# Minibinder edits against a SnoaL-like domain-containing protein from Pseudonocardiaceae

Target sequence: MTATPETWIGRYYELCGAKDIDRAMEFWAPEGVLRFANFDPLVGRELIHSTLSELVNSWVKETHTLLNLWELTGGLVAFEMDVAFDRHDGQHVSVPGAAVCRVDGERFLEQRIYVDMAPVFAATAGV

Starting binder: QEFEEAERKLRAKAEKLSPALRPYAEELIRHLRRAARGEESFSKASDALQELRAAMQRLGFNADAWDFFFAALLVLVKLKFARRR

Computed backbone of the complex, before any changes:
């Protein structure tokens, strides 16, 4: 009936990587909660939309490779990914990430992303 | 209003930045203030945020710089969100 979590979560990240945040928001519940790295939760799809739209200006392109995904009971999904960033200074950086999500249908109710963004913002080589 | 509190918090974080990065933080705060007052479009603040990011990558990145960057990004986003109402 609905697409598997691997399929629709993959599509979500493809949209994020393309900076198509408007369409990516279709995968969020209106009251969804995004917990990004060490920051306070972003509560609500509209705040998530605005935050991701601004954040993606920090790099040229990002590409997500979904590695492992586990479907658990109660609408829980956990997964690992590699995230590759093409930086504005021409450098290419990849960092590992993981997420634990609560989902309903093809929508996130909550997504907690574990990622260390420091390498993405590291000093330009040869400085 | 509520921007005054956000500005105070941003300035406290800016005090932890290197002297080389502080001018970029001050410029960003100035654009956030003008945008909050309706005196300027948010695109100026967004540009200043990205100038700070570029400066961090050129002049030195650390936990304090990242903390300021993301705090300022959230202030910008929340101002834009509030304005749309």

All structures and binding outcomes here were predicted by computation, and none was measured in an assay.

## Arg57, Ala66 and Met70

The first candidate put arginine in place of the binder's Gln57, alanine in place of Trp66 and methionine in place of Phe70, and predicted binding worsened greatly. In the starting design, which remained the baseline, Gln57 hydrogen-bonded to the backbone of the target's Val120. Trp66 and Phe70, on helix 4, covered the target's Phe36, Phe39, Met117 and Phe121. The candidate had no reliable bound structure, so the loss of two rings from this hydrophobic patch was only a plausible cause.

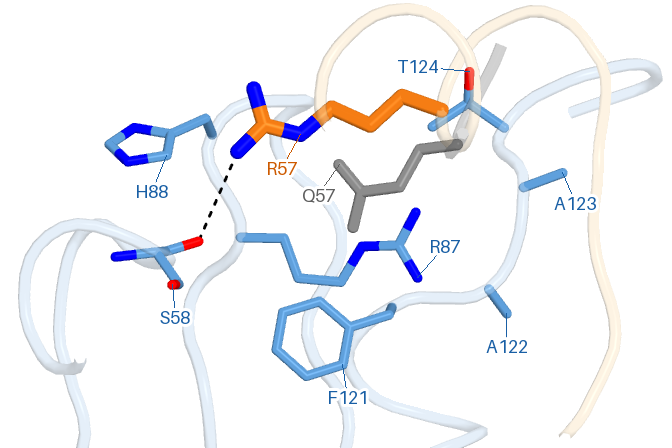
Arginine in place of Gln57 near the target's His88 and Phe121, with the old side chain gray, the new one orange and target residues blue. Here and below, any dashes link polar atoms that lie close in one sampled model; some don't hold up in repeat predictions, and the text doesn't count them.

## Trp58 and Ile61

According to the model, tryptophan in place of Arg58 and isoleucine in place of Phe61 sharply decreased binding. Arg58 had only grazed the target, whereas Phe61, in the loop between helices 3 and 4, had rested on the target's Ala118 and Phe121. Losing that ring may have mattered, but no dependable pose emerged, and both edits were dropped.

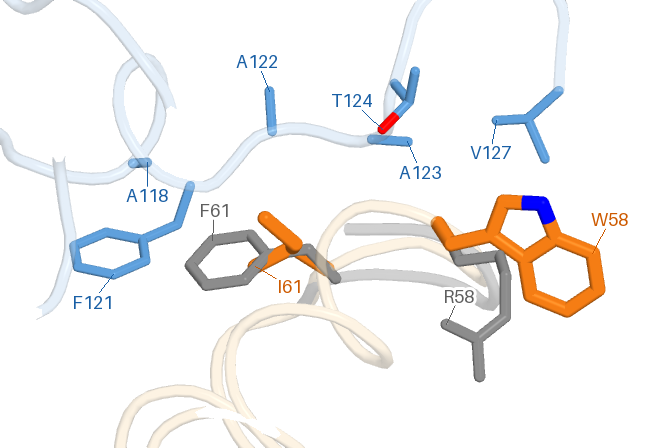
Tryptophan in place of Arg58 and isoleucine in place of Phe61, overlaid on the baseline pose near the target's Phe121 and Val127.

## Gln49, Met50 and Gln58

Glutamine in place of Leu49, methionine in place of Gln50 and glutamine in place of Arg58 greatly weakened the predicted interaction. On helix 3, Leu49 had leaned on the target's Glu54, and Gln50 had made a hydrogen bond to the target's Ser58 that methionine could not readily replace. The model could not place this candidate with confidence, and the baseline stood.

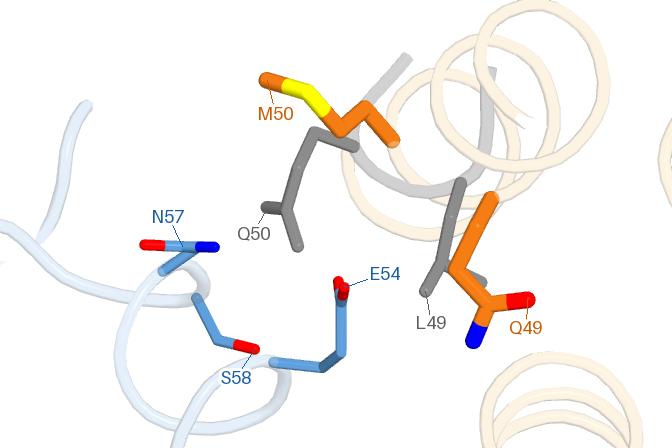
Glutamine in place of Leu49 and methionine in place of Gln50, beside the target's Glu54, Asn57 and Ser58.

## Leu46, Tyr57 and Phe66

With leucine in place of Ser46, tyrosine in place of Gln57 and phenylalanine in place of Trp66, predicted binding improved greatly. The binder shifted position. Tyr57 left the target's Val120 and Phe121 to lie along Arg87, His88 and Asp89, hydrogen-bonding to the backbone of Ser58. Phe66 kept the target's Phe39 and Phe121 and exchanged Met117 for Leu55.

Leu46 packed against the target's Glu54 where serine had hydrogen-bonded, and the binder's Arg53 gained a salt bridge and a hydrogen bond to that glutamate. No single edit could be credited, and all three entered the baseline.

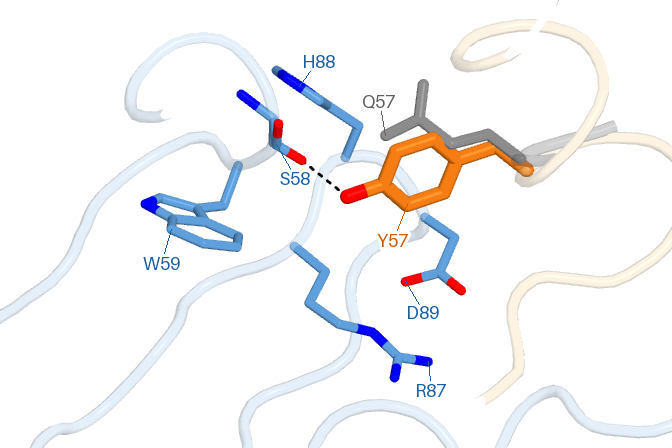
Tyrosine in place of Gln57 near the target's Ser58, Arg87, His88 and Asp89, with the old binder overlaid on the new pose.

## Ile59, Ile62 and Trp70

In the model, isoleucine in place of both Leu59 and Asn62, with tryptophan in place of Phe70, decreased binding steeply. The first two positions had made only glancing contact, but Phe70 had sat among the target's Phe36, Phe39, Thr51 and Leu55. Tryptophan may have been too bulky there, though no trustworthy pose was available to show it. None of the edits was kept.

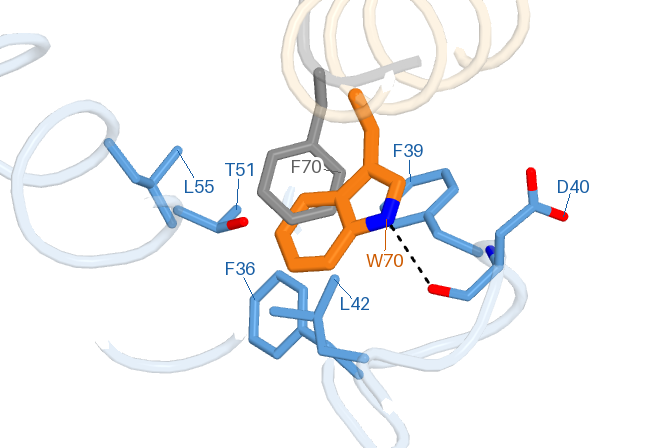
Tryptophan in place of Phe70, among the target's Phe36, Phe39, Thr51 and Leu55.

## Met70 and His84

Methionine in place of Phe70 and histidine in place of Arg84 weakened the predicted interaction. Met70 still reached the target's Phe39 and Leu55 but lost Phe36 and Thr51. Histidine, shorter than arginine and mostly uncharged, gave up the salt bridge to the target's Glu46. Either loss could have been responsible, and the baseline was unchanged.

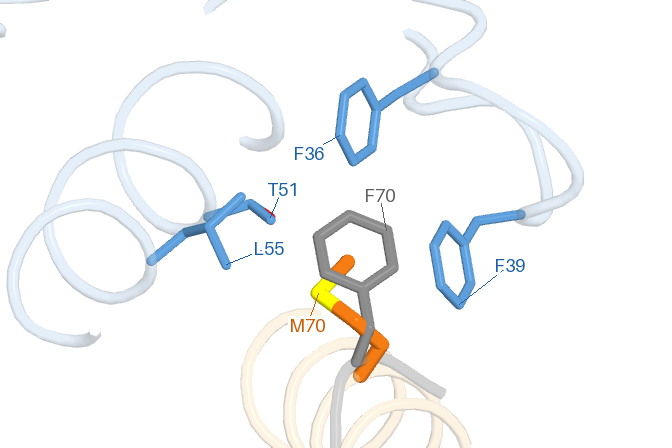
Methionine in place of Phe70, near the target's Phe36, Phe39, Thr51 and Leu55.

## Pro73

When proline was tried in place of Leu73, predicted binding became much worse. Leucine had nestled against the target's Thr51, Glu54 and Leu55. Proline lacks both its reach and a backbone amide hydrogen, so it probably removed that packing and disturbed helix 4. No convincing complex formed in the model, and leucine stayed.

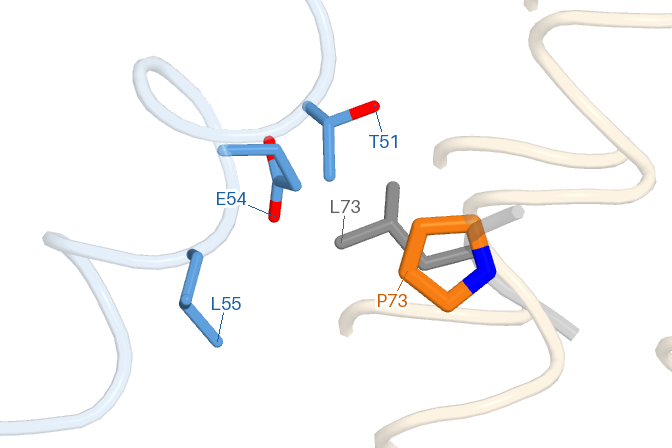
Proline in place of Leu73, overlaid on the baseline pose beside the target's Thr51, Glu54 and Leu55.

## Ile81

According to the model, isoleucine in place of Phe81 increased binding. The smaller side chain kept the target's Glu46 and Leu47 and released Ser50. Elsewhere, the binder's Phe61 reached the target's Trp59, Ala63 reached Phe121, and Phe70 traded Phe36 for Leu42. A compact group near the end of helix 4 may have let the binder settle more closely. The edit joined the baseline.

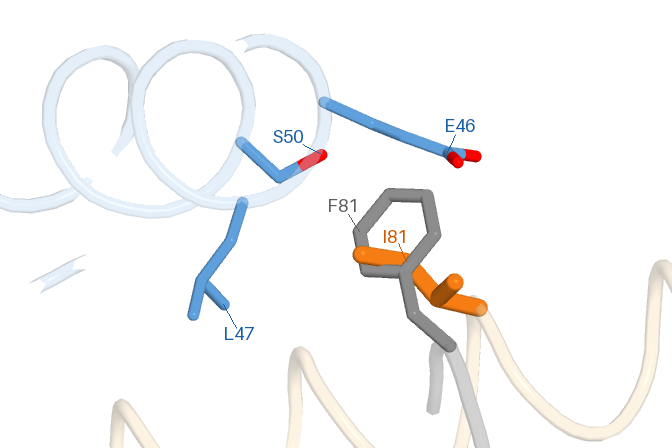
Isoleucine in place of Phe81, beside the target's Glu46, Leu47 and Ser50.

## Phe49, His61, Phe74 and Leu78

Phenylalanine in place of both Leu49 and Leu74, histidine in place of Phe61 and leucine in place of Lys78 severely weakened the predicted interaction. Phe61 had touched the target's Trp59, Arg87 and Phe121, Leu74 its Leu42 and Leu47, and Lys78 its Leu47. A more polar ring at 61 or crowding at 74 might have hurt, but the pose was too uncertain to tell. The candidate was set aside.

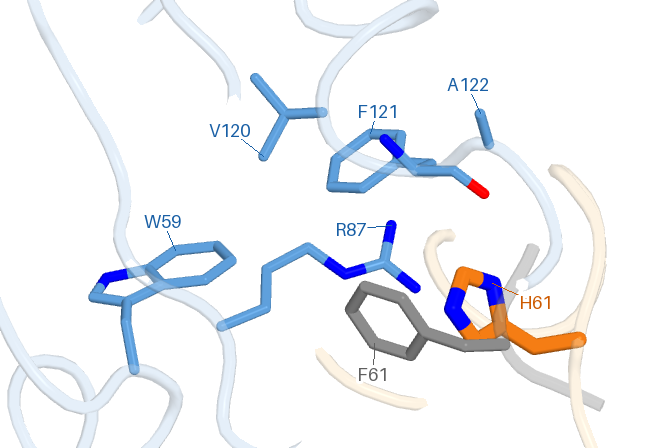
Histidine in place of Phe61, overlaid on the baseline pose near the target's Trp59, Arg87 and Phe121.

## Asn73

With asparagine in place of Leu73, predicted binding worsened greatly. Asparagine kept the target's Glu54 but lost Thr51 and Leu55. The binder's Phe69 picked up Leu55, while Arg53 lost its hydrogen bonds to the target's Ser58 and Glu54 backbone. Since asparagine is close to leucine in size, the position appeared to need nonpolar character. The baseline kept leucine.

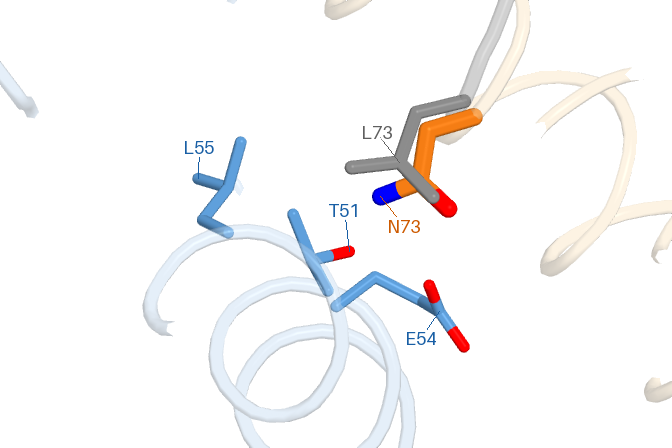
Asparagine in place of Leu73, facing the target's Thr51, Glu54 and Leu55.

## Trp50 and Ala70

The model had tryptophan in place of Gln50 and alanine in place of Phe70 decreasing binding sharply. Gln50 had only brushed the target's Glu54, while Phe70 had filled the space by the target's Phe39, Leu42 and Leu55. Alanine probably left that space empty, although the lack of a reliable pose left both edits suspect. Neither was carried forward.

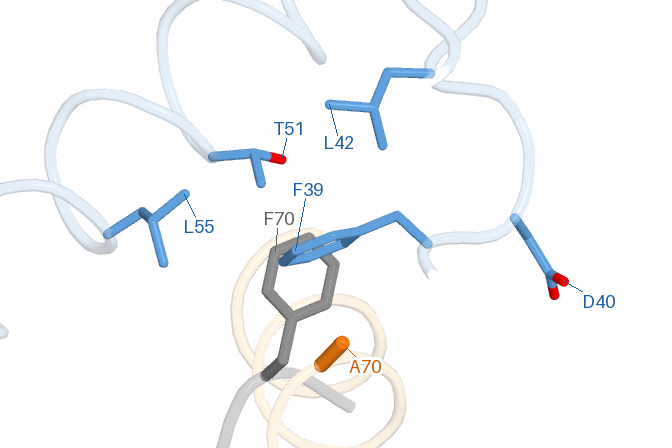
Alanine in place of Phe70, near the target's Phe39, Leu42 and Leu55.

## Arg50

Arginine in place of Gln50 strengthened the predicted interaction. Where glutamine had hardly reached the target's Glu54, the longer, positively charged arginine lay against it and formed a salt bridge. That charge pairing was the likely source of the gain, and the edit entered the baseline.

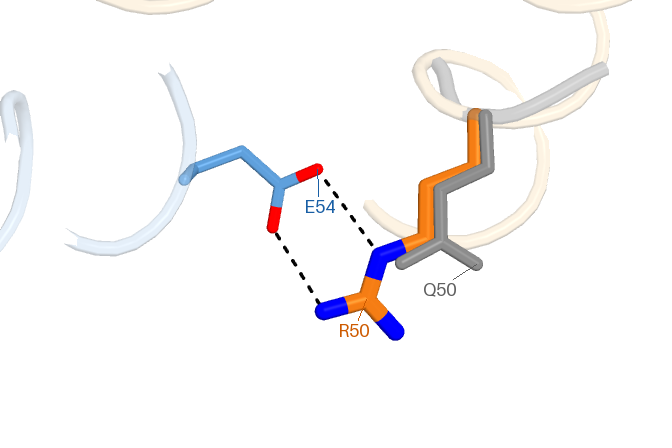
Arginine in place of Gln50, beside the target's Glu54.

## Val17 and Tyr61

With valine in place of Leu17 and tyrosine in place of Phe61, predicted binding improved. Position 17 made no lasting target contact before or after. Tyr61 kept the target's Arg87 and Phe121, exchanged Trp59 for Asp89 and hydrogen-bonded to the backbone of His88. The binder's Asn62 also gained a backbone hydrogen bond with the target's Phe121. A ring with a polar tip seemed suited to this loop, though tyrosine was not tested alone. Both edits were kept.

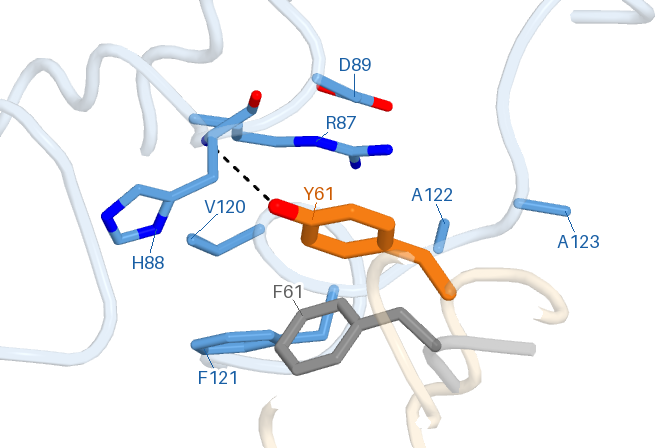
Tyrosine in place of Phe61, among the target's Arg87, His88, Asp89 and Phe121.

## Val62, Val67, Tyr73 and Asp84

According to the model, valine in place of both Asn62 and Asp67, tyrosine in place of Leu73 and aspartate in place of Arg84 greatly decreased binding. Asn62 and Asp67 had contacted the target's Phe121 and Phe39, respectively. Tyrosine may have overfilled leucine's site, and aspartate would be expected to repel the target's Glu46, arginine's former partner. No credible pose emerged to separate these effects, and the baseline stood.

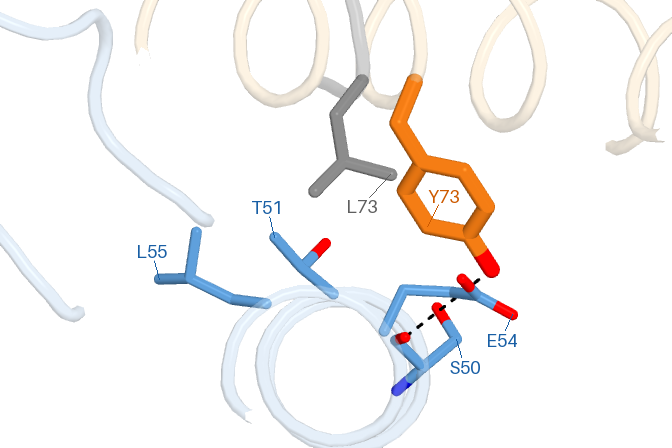
Tyrosine in place of Leu73, near the target's Thr51, Glu54 and Leu55.

## Asn73 on the updated baseline

Asparagine in place of Leu73 again greatly weakened the predicted interaction. As before, it kept only the target's Glu54. This time the binder's Phe66 also lost the target's Met117, and Phe70 lost Thr51, suggesting that leucine helped seat its neighbors on helix 4. Leucine was retained.

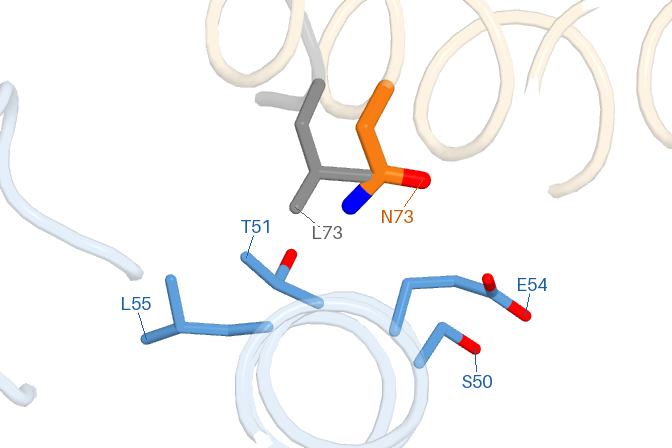
Asparagine in place of Leu73, beside the target's Ser50, Thr51, Glu54 and Leu55.

## Trp69, Met70, Ile74 and Gly77

This candidate had tryptophan in place of Phe69, methionine in place of Phe70, isoleucine in place of Leu74 and glycine in place of Val77, and predicted binding improved. Trp69 pressed against the target's Glu54 and Leu55, where phenylalanine had only skimmed the surface.

The other positions lost contacts. Met70 kept the target's Phe36, Phe39 and Leu55, Ile74 kept only Leu42, and Gly77 scarcely reached Leu47 and Ser50. The binder's Leu73 also released the target's Leu55. The larger ring at 69 may have compensated, but the contacts did not fully explain the gain. All four edits entered the baseline.

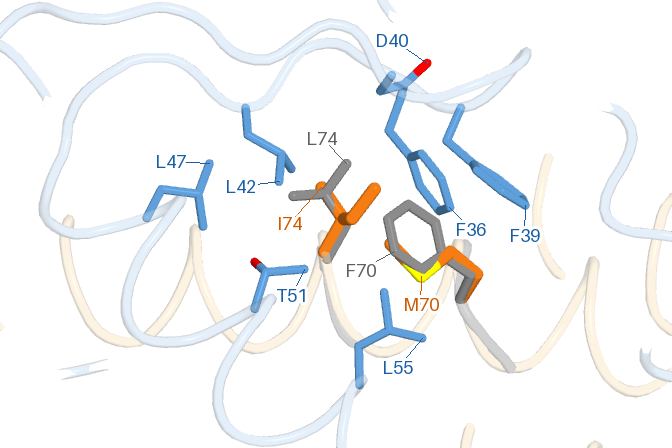
Methionine in place of Phe70 and isoleucine in place of Leu74, near the target's Phe36, Phe39, Leu42 and Leu55.

## Ala74 and Pro81

In the model, alanine in place of Ile74 and proline in place of Ile81 decreased binding. Ala74 touched the target's Leu47 instead of Leu42, and Pro81 lost Glu46 and Leu47. The binder shifted, gaining a salt bridge from Lys13 to the target's Asp40 but losing Tyr61's hydrogen bond to His88. Reduced packing along helix 4 probably loosened the fit, and both edits were dropped.

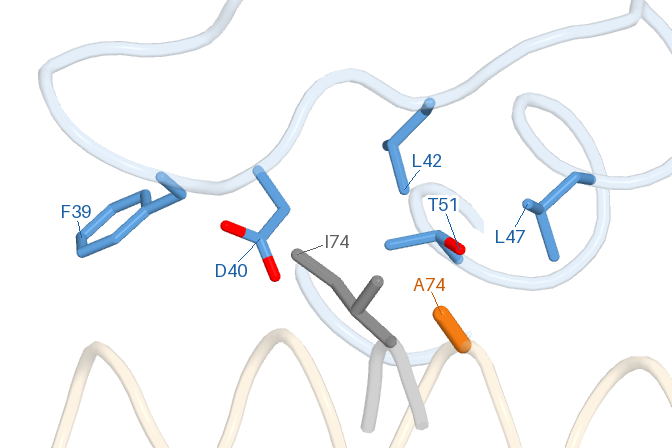
Alanine in place of Ile74, near the target's Leu42 and Leu47.

## Met66

Methionine in place of Phe66 weakened the predicted interaction. It kept the target's Phe39 and Phe121 but lost Leu55 and Met117. A broad, rigid ring apparently spanned this patch better than a flexible chain, so phenylalanine stayed.

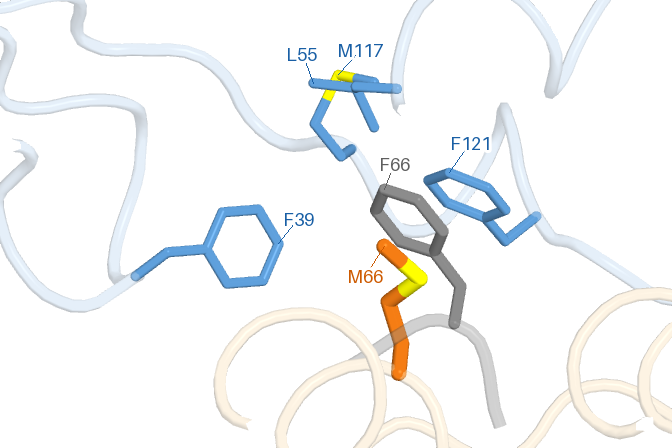
Methionine in place of Phe66, among the target's Phe39, Leu55, Met117 and Phe121.

## Val57 and Leu81

With valine in place of Tyr57 and leucine in place of Ile81, predicted binding held about level. Val57 still touched the target's His88, although both it and the binder's Arg53 lost hydrogen bonds to the target's Ser58. Leu81 matched isoleucine's contacts, and Ile74 gained the target's Phe39. Those hydrogen bonds thus seemed dispensable in this combination. The baseline was unchanged.

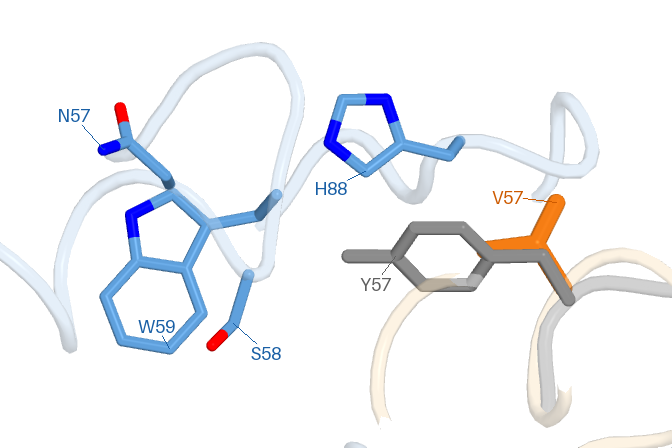
Valine in place of Tyr57, near the target's Ser58 and His88.

## The final design and the target's preferences

The best design was the baseline set by the candidate with Trp69, Met70, Ile74 and Gly77. It had a confidently modelled interface and was predicted to bind far better than the starting binder.

Final binder: QEFEEAERKLRAKAEKVSPALRPYAEELIRHLRRAARGEESFSKALDALRELRAAMYRLGYNADAFDFWMAALIVLGKLKIARRR

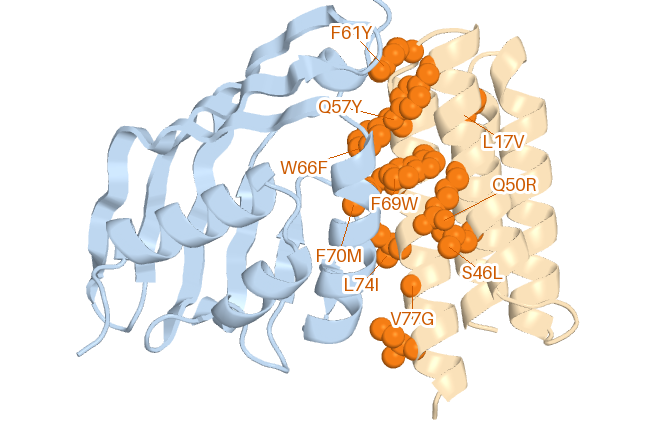
The whole final complex, with the target pale blue, the binder pale orange and side chains that differ from the start as orange spheres.

The predictions favored a hydrophobic face on helix 4 against the target's Phe36, Phe39, Leu55, Met117 and Phe121. The clearest preferences, from single edits, were leucine at binder position 73, phenylalanine over methionine at 66 and a compact aliphatic group at 81. Tryptophan at 69, methionine at 70 and isoleucine at 74 were favored only as a set with Gly77.

Around that face, the predictions favored arginine at binder positions 50 and 53 for the target's Glu54, and at 84 for its Glu46. Tyrosine at 61 suited the target's loop around His88, while position 57 appeared more tolerant.

The predictions argued most clearly against asparagine or proline at 73. With less certainty, since other edits accompanied them, they also disfavored alanine at 66, 70 or 74, tryptophan at 70, proline at 81 and loss of the positive charge at 84.